Designing a minibinder for 3-deoxy-D-manno-octulosonate 8-phosphate phosphatase

The target is 3-deoxy-D-manno-octulosonate 8-phosphate phosphatase from a candidate division Zixibacteria bacterium.

Target sequence, possibly one domain of the protein: MKNLTDRLRKIELVIFDVDGVLTDDTIFIGQNGAEFKRFNIADGLGIFIAKKYGLKIAFSSGRQSSATQARAKELGIIDIHQGTADKIDFYNQLKSKYNLDDENIAFVGNDLTDVNVMRQCGLAFTVPVSPSIVLKSADFITKKSGGAGVAREVLDMILDARGIDEEKRLP

Starting binder: MDEREFLEFKTKEEAEEFYDNYKKELIDLFKDISFEEIHDYAFEVDNDDFSVIVNLFQSGSGKWTVAISKYEVKQ

The two are predicted to dock like this:
Amino acid sequence: MKNLTDRLRKIELVIFDVDGVLTDDTIFIGQNGAEFKRFNIADGLGIFIAKKYGLKIAFSSGRQSSATQARAKELGIIDIHQGTADKIDFYNQLKSKYNLDDENIAFVGNDLTDVNVMRQCGLAFTVPVSPSIVLKSADFITKKSGGAGVAREVLDMILDARGIDEEKRLP
Amino acid sequence: MDEREFLEFKTKEEAEEFYDNYKKELIDLFKDISFEEIHDYAFEVDNDDFSVIVNLFQSGSGKWTVAISKYEVKQ
């Protein structure tokens, strides 16, 4: 039987798109091209807890951003790839690096550049405001919108499927 | 293998009514099913033959949408 819980239990790596998933798909651009992003605090805790329980986390972004790099550093995310729309190459590199099958990998995406990975990975998530082709490529549509706790929602689902409930997630 | 259907509704109330009725239909219609409430707008029904994931959400167009994702179980 391969229901959602069984599929969630097989996940060992979660790859997050950044803009529109970890953020609300906006940036602040200041004088001299300074760029700021707003990340969600609950996502940060979700990532910290998930890593504690052995889940591998990666960030994949078409946009090069020092803010994303800083956030990854803050959260101890070593697997980060930015500045290209070619997300399949990074996906396959991580799959090889960790000796994983597609069924062990979840991808959370929200836009056209995510579709090819979403169709290949073992469990594809998206957010409600995604384009039609992205919605059609997802196995599950999150309750949270981008920047409002999407990573926390997805990671909690994976941990719940492993029997790591809210009591076990207490600090 | 995968079948995905998207139903759009003019109001939240219409979408919620369809969502609740469809949930009841799936539970009543099939034998030996497992039911799981994923959150207040998502559930799964499965047995040895199939899995169905149902999501209720408001899309980017503003329409309330029920997504129905069906998976056949194969050995």

Every structure and effect on binding described here is a computed estimate, plausible but not measured.

1. Binder Val73, in a loop near the end of the chain, only grazes the target's Met1. What does Val73Phe do to the starting design? Prediction: The calculation favors this mutant, which becomes the incumbent. Phe73 lies against both Met1 and Lys2 of the target. The larger ring probably spans a gap that valine leaves open, covering nonpolar parts of the target's first residues.

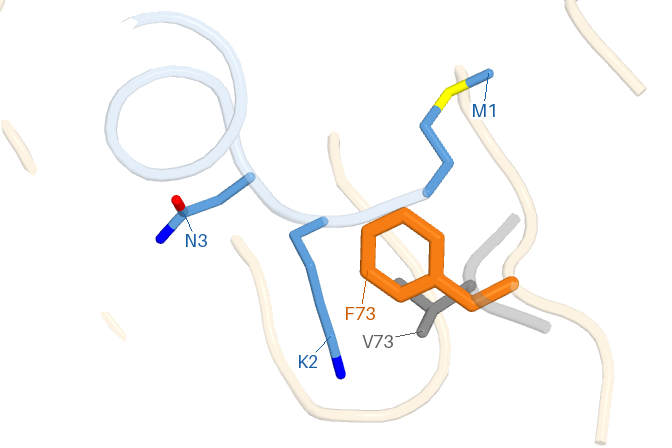
Val73Phe beside target Met1, Lys2 and Asn3, with the old side chain in gray, the new one in orange and target residues in blue. The close-ups each come from a single predicted structure, whose polar contacts are dashed; only those that persist from model to model count as bonds in the text.

2. On the binder's first strand, Arg4 rests against target Lys136, hydrogen-bonds to the backbone of Lys136 and Ala138, and forms a salt bridge with Asp139. How does Arg4Lys compare? Prediction: Lysine is favored, and the incumbent now carries both Phe73 and Lys4. The shorter side chain keeps the positive charge but retains only the hydrogen bond to the Ala138 backbone. The contacts do not explain why this is an improvement.

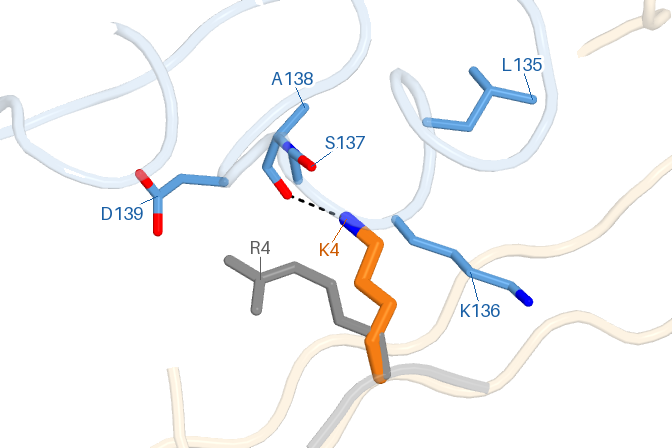
Arg4Lys with target residues Leu135 through Asp139.

3. Tyr41 sits in a binder loop and makes no lasting contact with the target. Does Tyr41Asp make a difference? Prediction: The calculation has no real preference, so the incumbent stays. Asp41 just brushes target Lys143. Their charges are complementary, but the encounter may be too glancing to matter, and the binder's Asp40 already pairs with that lysine.

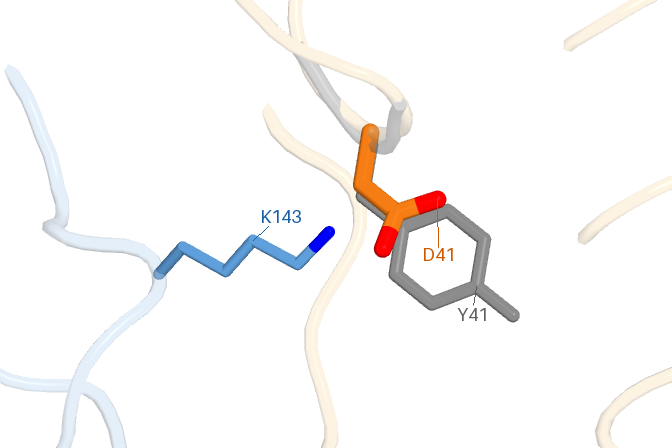
Tyr41Asp near target Lys143.

4. Another binder loop brings Gly60 into faint contact with target Pro128 and Val129. What happens when Gly60Glu gives it a side chain? Prediction: This mutant is about level with the incumbent and is not kept. Glu60 leans on Val129. There is evidently room for it, but valine offers a carboxylate no partner, which may be why the contact brings no gain.

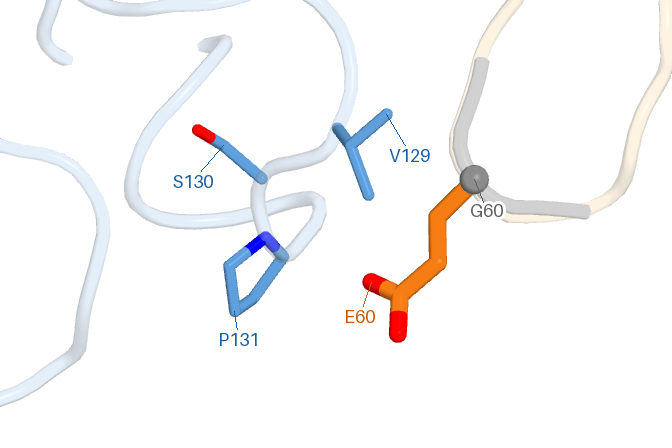
Gly60Glu with target Val129, Ser130 and Pro131.

5. Ser69, on the binder's fifth strand, lightly touches target Ala138 and Asp139. How is Ser69Asn received? Prediction: It is neither favored nor disfavored, and serine remains. Asn69 hydrogen-bonds to the backbone of both target residues, while binder His39 loses its contact with target Phe140. The new bonds may only repay the cost of taking those polar groups away from water.

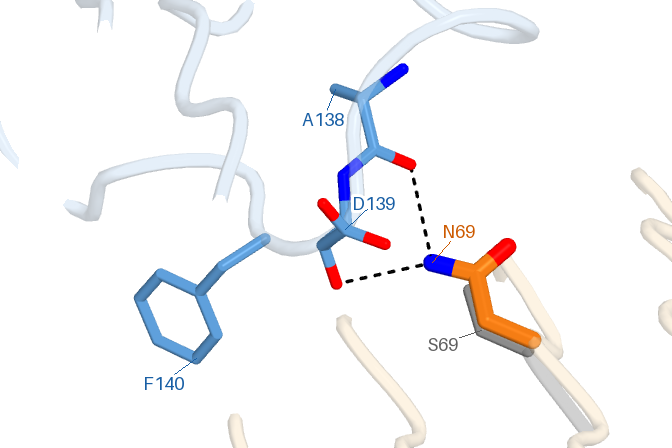
Ser69Asn with target Ala138, Asp139 and Phe140.

6. From the second strand, binder His39 presses against target Phe140 and Lys143. What comes of His39Tyr? Prediction: The result is essentially a tie, leaving the incumbent in place. Tyr39 gives up histidine's partners and settles against target Met157. One modest contact seems to stand in for another, suggesting that this position has some freedom.

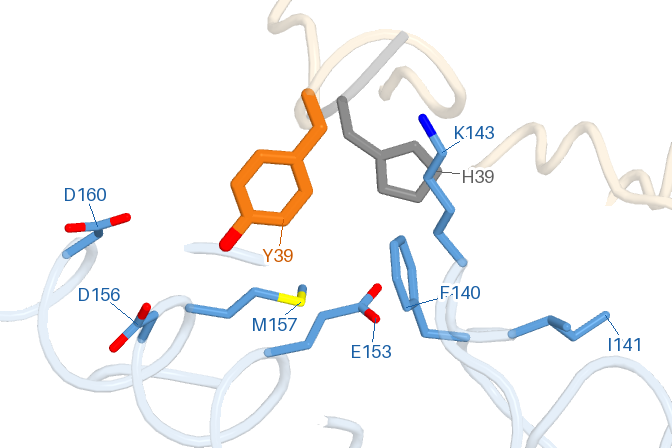
His39Tyr among target residues including Phe140, Lys143 and Met157.

7. Binder Asn55, on the fourth strand, lies against target Phe140 and Ile141 and hydrogen-bonds to the Ile141 backbone. What is the effect of Asn55Asp? Prediction: The calculation disfavors it. Asp55 still meets Phe140 but loses Ile141, hydrogen bond included, and binder His39 comes away from Phe140. Aspartate has nearly the shape of asparagine, so the likely problem is chemical: it cannot donate a side-chain hydrogen bond, and it puts a charge beside nonpolar residues.

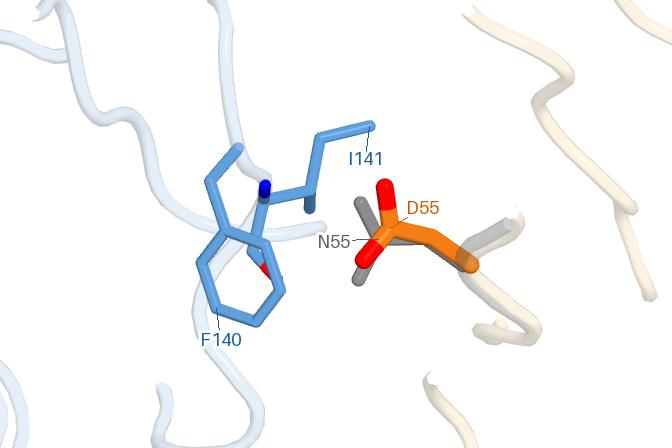
Asn55Asp with target Phe140 and Ile141.

8. Ile38, on the binder's second strand, contacts both Leu4 and Phe140 of the target. Does shortening it by Ile38Val matter? Prediction: The mutant fares about as well as the incumbent, which keeps isoleucine. Val38 holds on to Phe140 but no longer reaches Leu4, and binder Phe73 loses target Met1. A branched nonpolar side chain against Phe140 appears sufficient here.

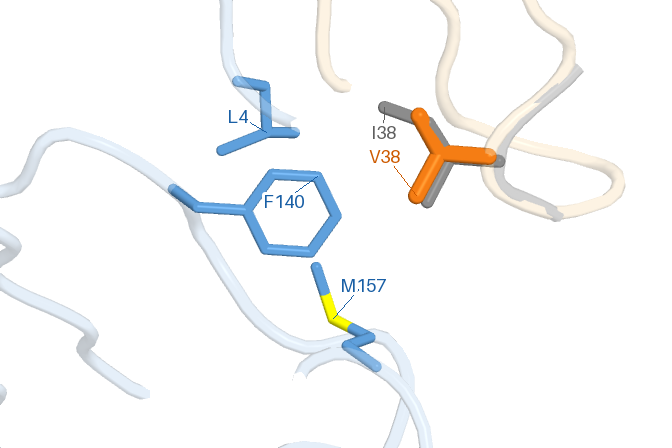
Ile38Val with target Leu4, Phe140 and Met157.

9. Binder Ile53 meets the same target pair, Leu4 and Phe140, from the fourth strand. How does Ile53Trp fare? Prediction: It is strongly disfavored. Trp53 keeps Leu4 and hydrogen-bonds to the Asp139 backbone, but loses Phe140. Elsewhere, binder Ile38 picks up target Met157, His39 bonds to Glu153, and Tyr41 meets Lys143. These scattered changes suggest that the bulky ring shifts the binder out of a closely fitted position, and the new contacts do not compensate.

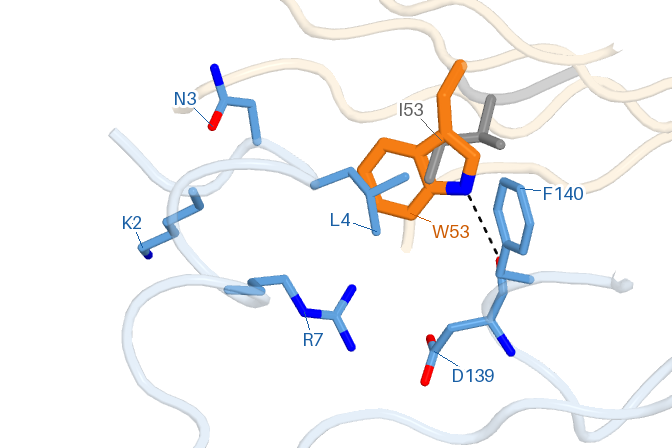
Ile53Trp among target residues including Leu4, Asp139 and Phe140.

10. The incumbent's Lys4 donates a hydrogen bond to the backbone of target Ala138. What does the calculation make of Lys4Phe? Prediction: Phenylalanine is disfavored, so Lys4 stays. The ring rests on target Leu135 and Lys136 but cannot make the bond that both lysine and arginine supply. This site probably suits a positively charged donor, with the acidic Asp139 nearby, better than added nonpolar surface.

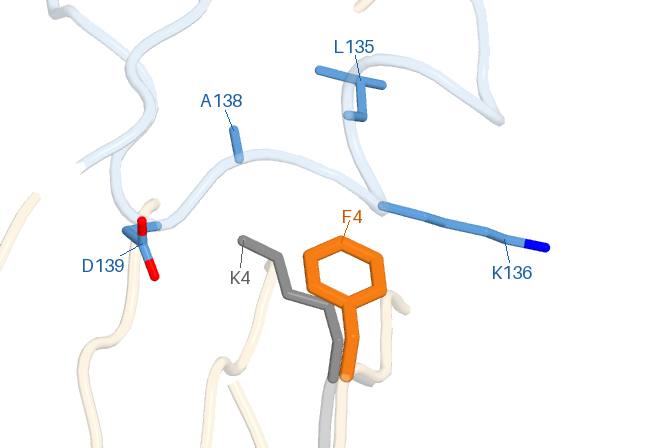
Lys4Phe with target Leu135, Lys136, Ala138 and Asp139.

11. Glu72, on the binder's fifth strand, has no consistent partner on the target. Does Glu72Met change anything? Prediction: The calculation is indifferent, and the replacement is dropped. Met72 finds no partner either. Although its binder neighbors Tyr71 and Phe73 both engage the target, this side chain seems to lie outside the interface.

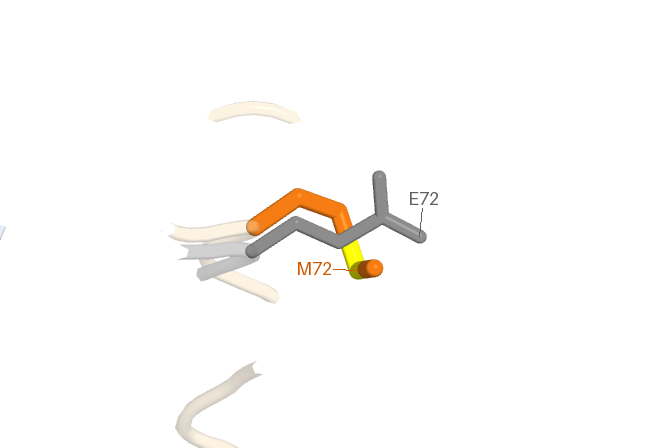
Glu72Met, with no target residue close enough to be drawn.

12. With binder Ile53 seated against target Leu4 and Phe140, what follows from Ile53Leu, which keeps the size and moves the branch? Prediction: The mutant is disfavored relative to the incumbent. Leu53 touches the same residues, so the contacts alone give no explanation. Isoleucine's branch close to the backbone generally suits a strand, and its shape may also fit this patch more snugly.

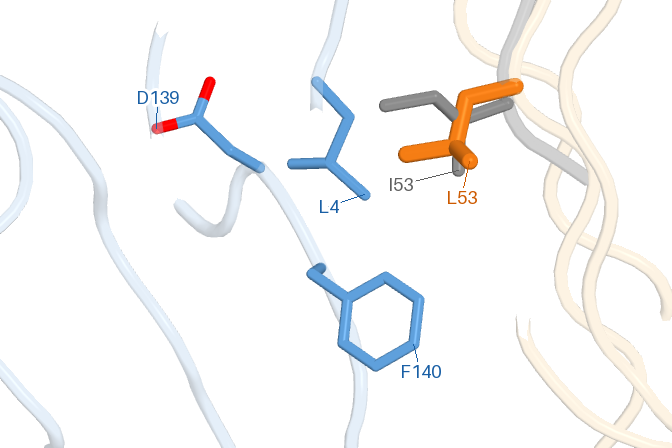
Ile53Leu with target Leu4, Asp139 and Phe140.

13. The methyl group of Ala42, on the binder's third strand, sits against target Phe140. How does Ala42Glu turn out? Prediction: The calculation disfavors it heavily. The binder can no longer be placed on the target with confidence, so there are no reliable new contacts to describe. A long, charged side chain probably cannot be accommodated where the strand passes so close to the aromatic ring.

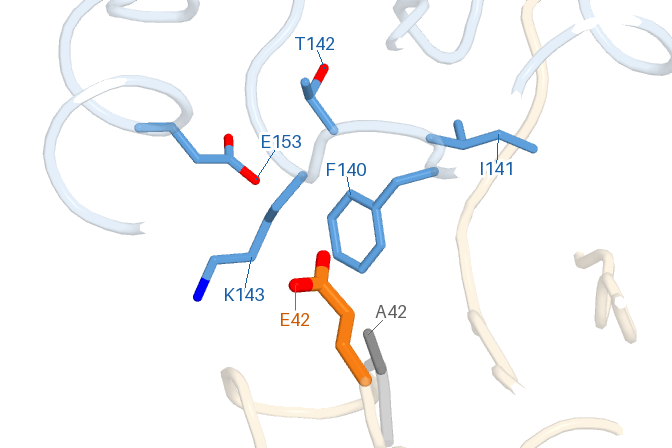
Ala42Glu with target residues including Phe140, Lys143 and Glu153.

14. Binder Ser69 is at the fringe of target Ala138 and Asp139. What happens when Ser69Ala removes its hydroxyl? Prediction: Little changes, and the incumbent stands. Ala69 retains a faint touch on Asp139. With alanine and asparagine both roughly matching serine, hydrogen bonding from this position seems to contribute little.

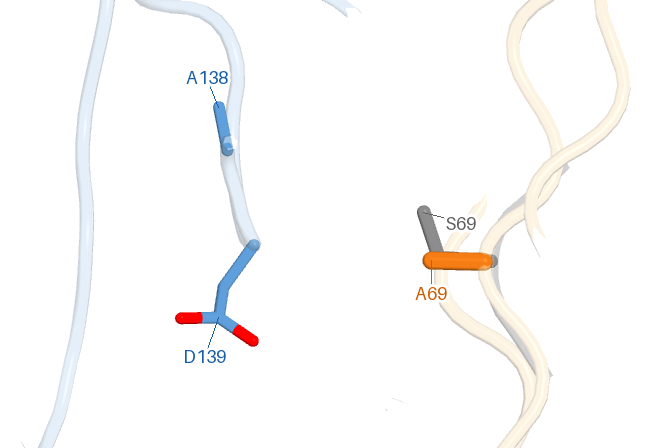
Ser69Ala with target Ala138 and Asp139.

15. On the third strand, binder Asp46 lies against target Asn3 and hydrogen-bonds to it. What does the extra methylene of Asp46Glu do? Prediction: The longer acid is disfavored. Glu46 preserves the Asn3 interactions and also reaches target Met1, while binder Phe73 loses its contact with Met1. Glutamate may be competing with the ring for that methionine, spoiling a better nonpolar match.

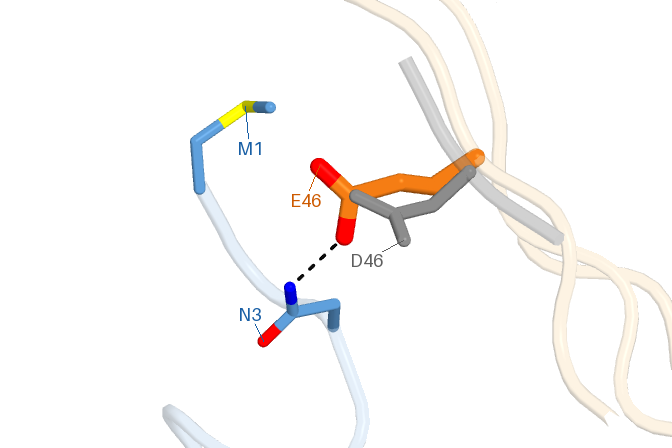
Asp46Glu with target Met1 and Asn3.

16. Ala67, on the binder's fifth strand, only just reaches target Ile141. Where does Ala67Glu leave the design? Prediction: This mutant is disfavored by a wide margin. Glu67 makes fuller contact with Ile141, but binder Asn55 no longer rests against Phe140 or Ile141. The glutamate likely crowds its neighbor and forces a charge into a nonpolar area. Alanine's slight contact need not mean there is space to fill.

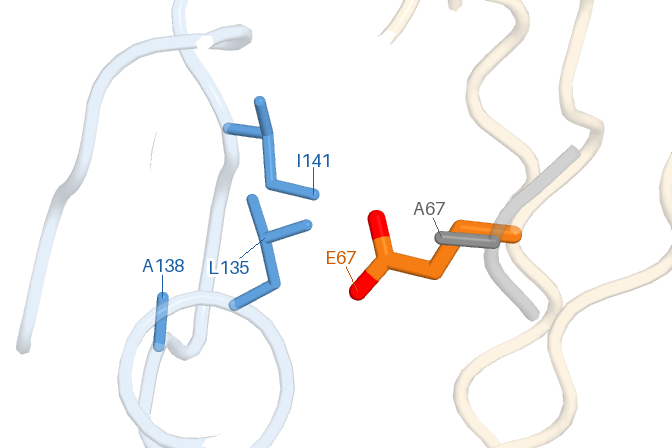
Ala67Glu with target Leu135, Ala138 and Ile141.

17. Binder Ile53 presents a branched side chain to target Leu4 and Phe140. How does the unbranched, flexible one of Ile53Met compare? Prediction: The calculation disfavors methionine, and isoleucine is retained. Met53 reaches both target residues, though binder His39 loses Phe140. Taken with leucine and tryptophan, this suggests that being nonpolar is not enough and that isoleucine's compact shape matters.

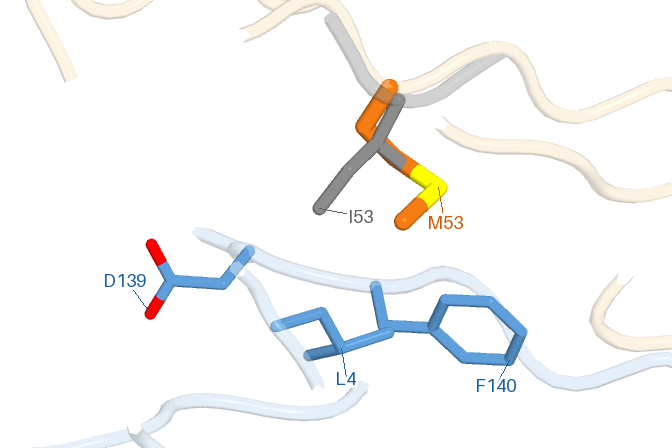
Ile53Met with target Leu4, Asp139 and Phe140.

18. Binder Ser69 makes its light contact with target Ala138 and Asp139 through a neutral side chain. What is the effect of Ser69Asp? Prediction: It is disfavored. Asp69 skims the same residues, and binder Tyr71 loses its hydrogen bond to Asp139. Since the similarly sized asparagine is tolerated, repulsion between the new carboxylate and the target's Asp139 is the likely cause.

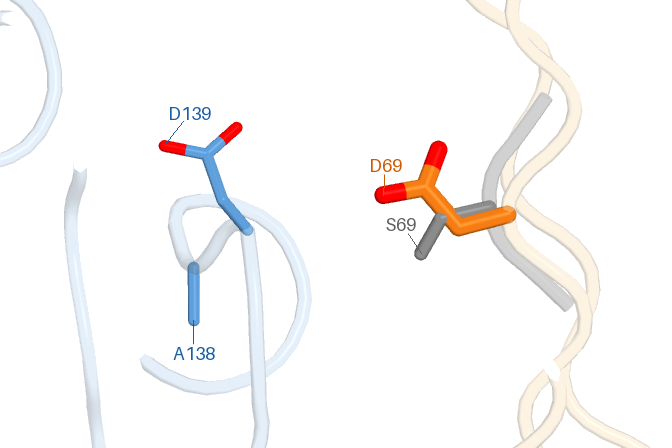
Ser69Asp with target Ala138 and Asp139.

The best design overall is the mutant from trial 2, carrying Val73Phe and Arg4Lys. The calculation strongly favors it over the start and models its interface with confidence.

Final binder: MDEKEFLEFKTKEEAEEFYDNYKKELIDLFKDISFEEIHDYAFEVDNDDFSVIVNLFQSGSGKWTVAISKYEFKQ

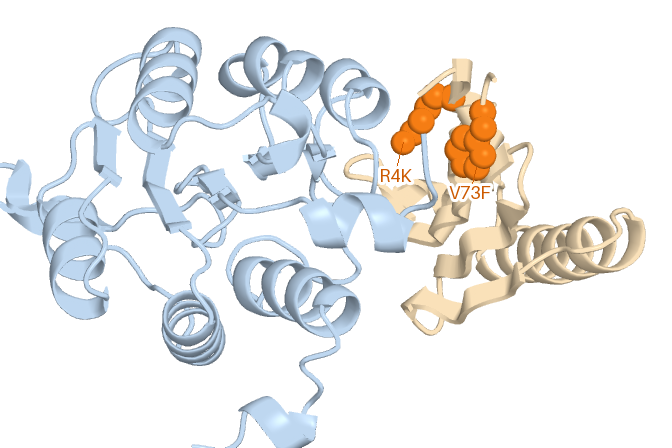
The whole final complex, with the target in pale blue, the binder in pale orange and the side chains that differ from the start as orange spheres.

What does this target want from a binder? The predictions favor a sheet fitted closely over target Leu4, Phe140 and Ile141. On the binder, that means isoleucine at 53, isoleucine or valine at 38, small side chains at 42 and 67, and a neutral amide at 55 to bond with the Ile141 backbone.

Around this core, they favor lysine at binder position 4 for the Ala138 backbone, an aromatic ring at 73 for target Met1 and Lys2, and the short aspartate at 46 for Asn3. Other modelled contacts go untested: binder Phe6 with target Leu135 and Lys136, Phe57 with Pro128, Leu135 and Ile141, Glu36 with Thr5, Asp40 with Lys143, Glu44 with Asn3 and Leu4, and Tyr71 with Asp139. Binder positions 39, 41, 60 and 72 tolerate the replacements tried, as does 69 while it stays neutral.

The predictions argue against acids at binder positions 42, 55, 67 and 69, a bulkier or reshaped side chain at 53, a longer acid at 46 and a nonpolar ring at 4. Added contacts are a poor guide by themselves, especially when they displace those a neighbor already makes.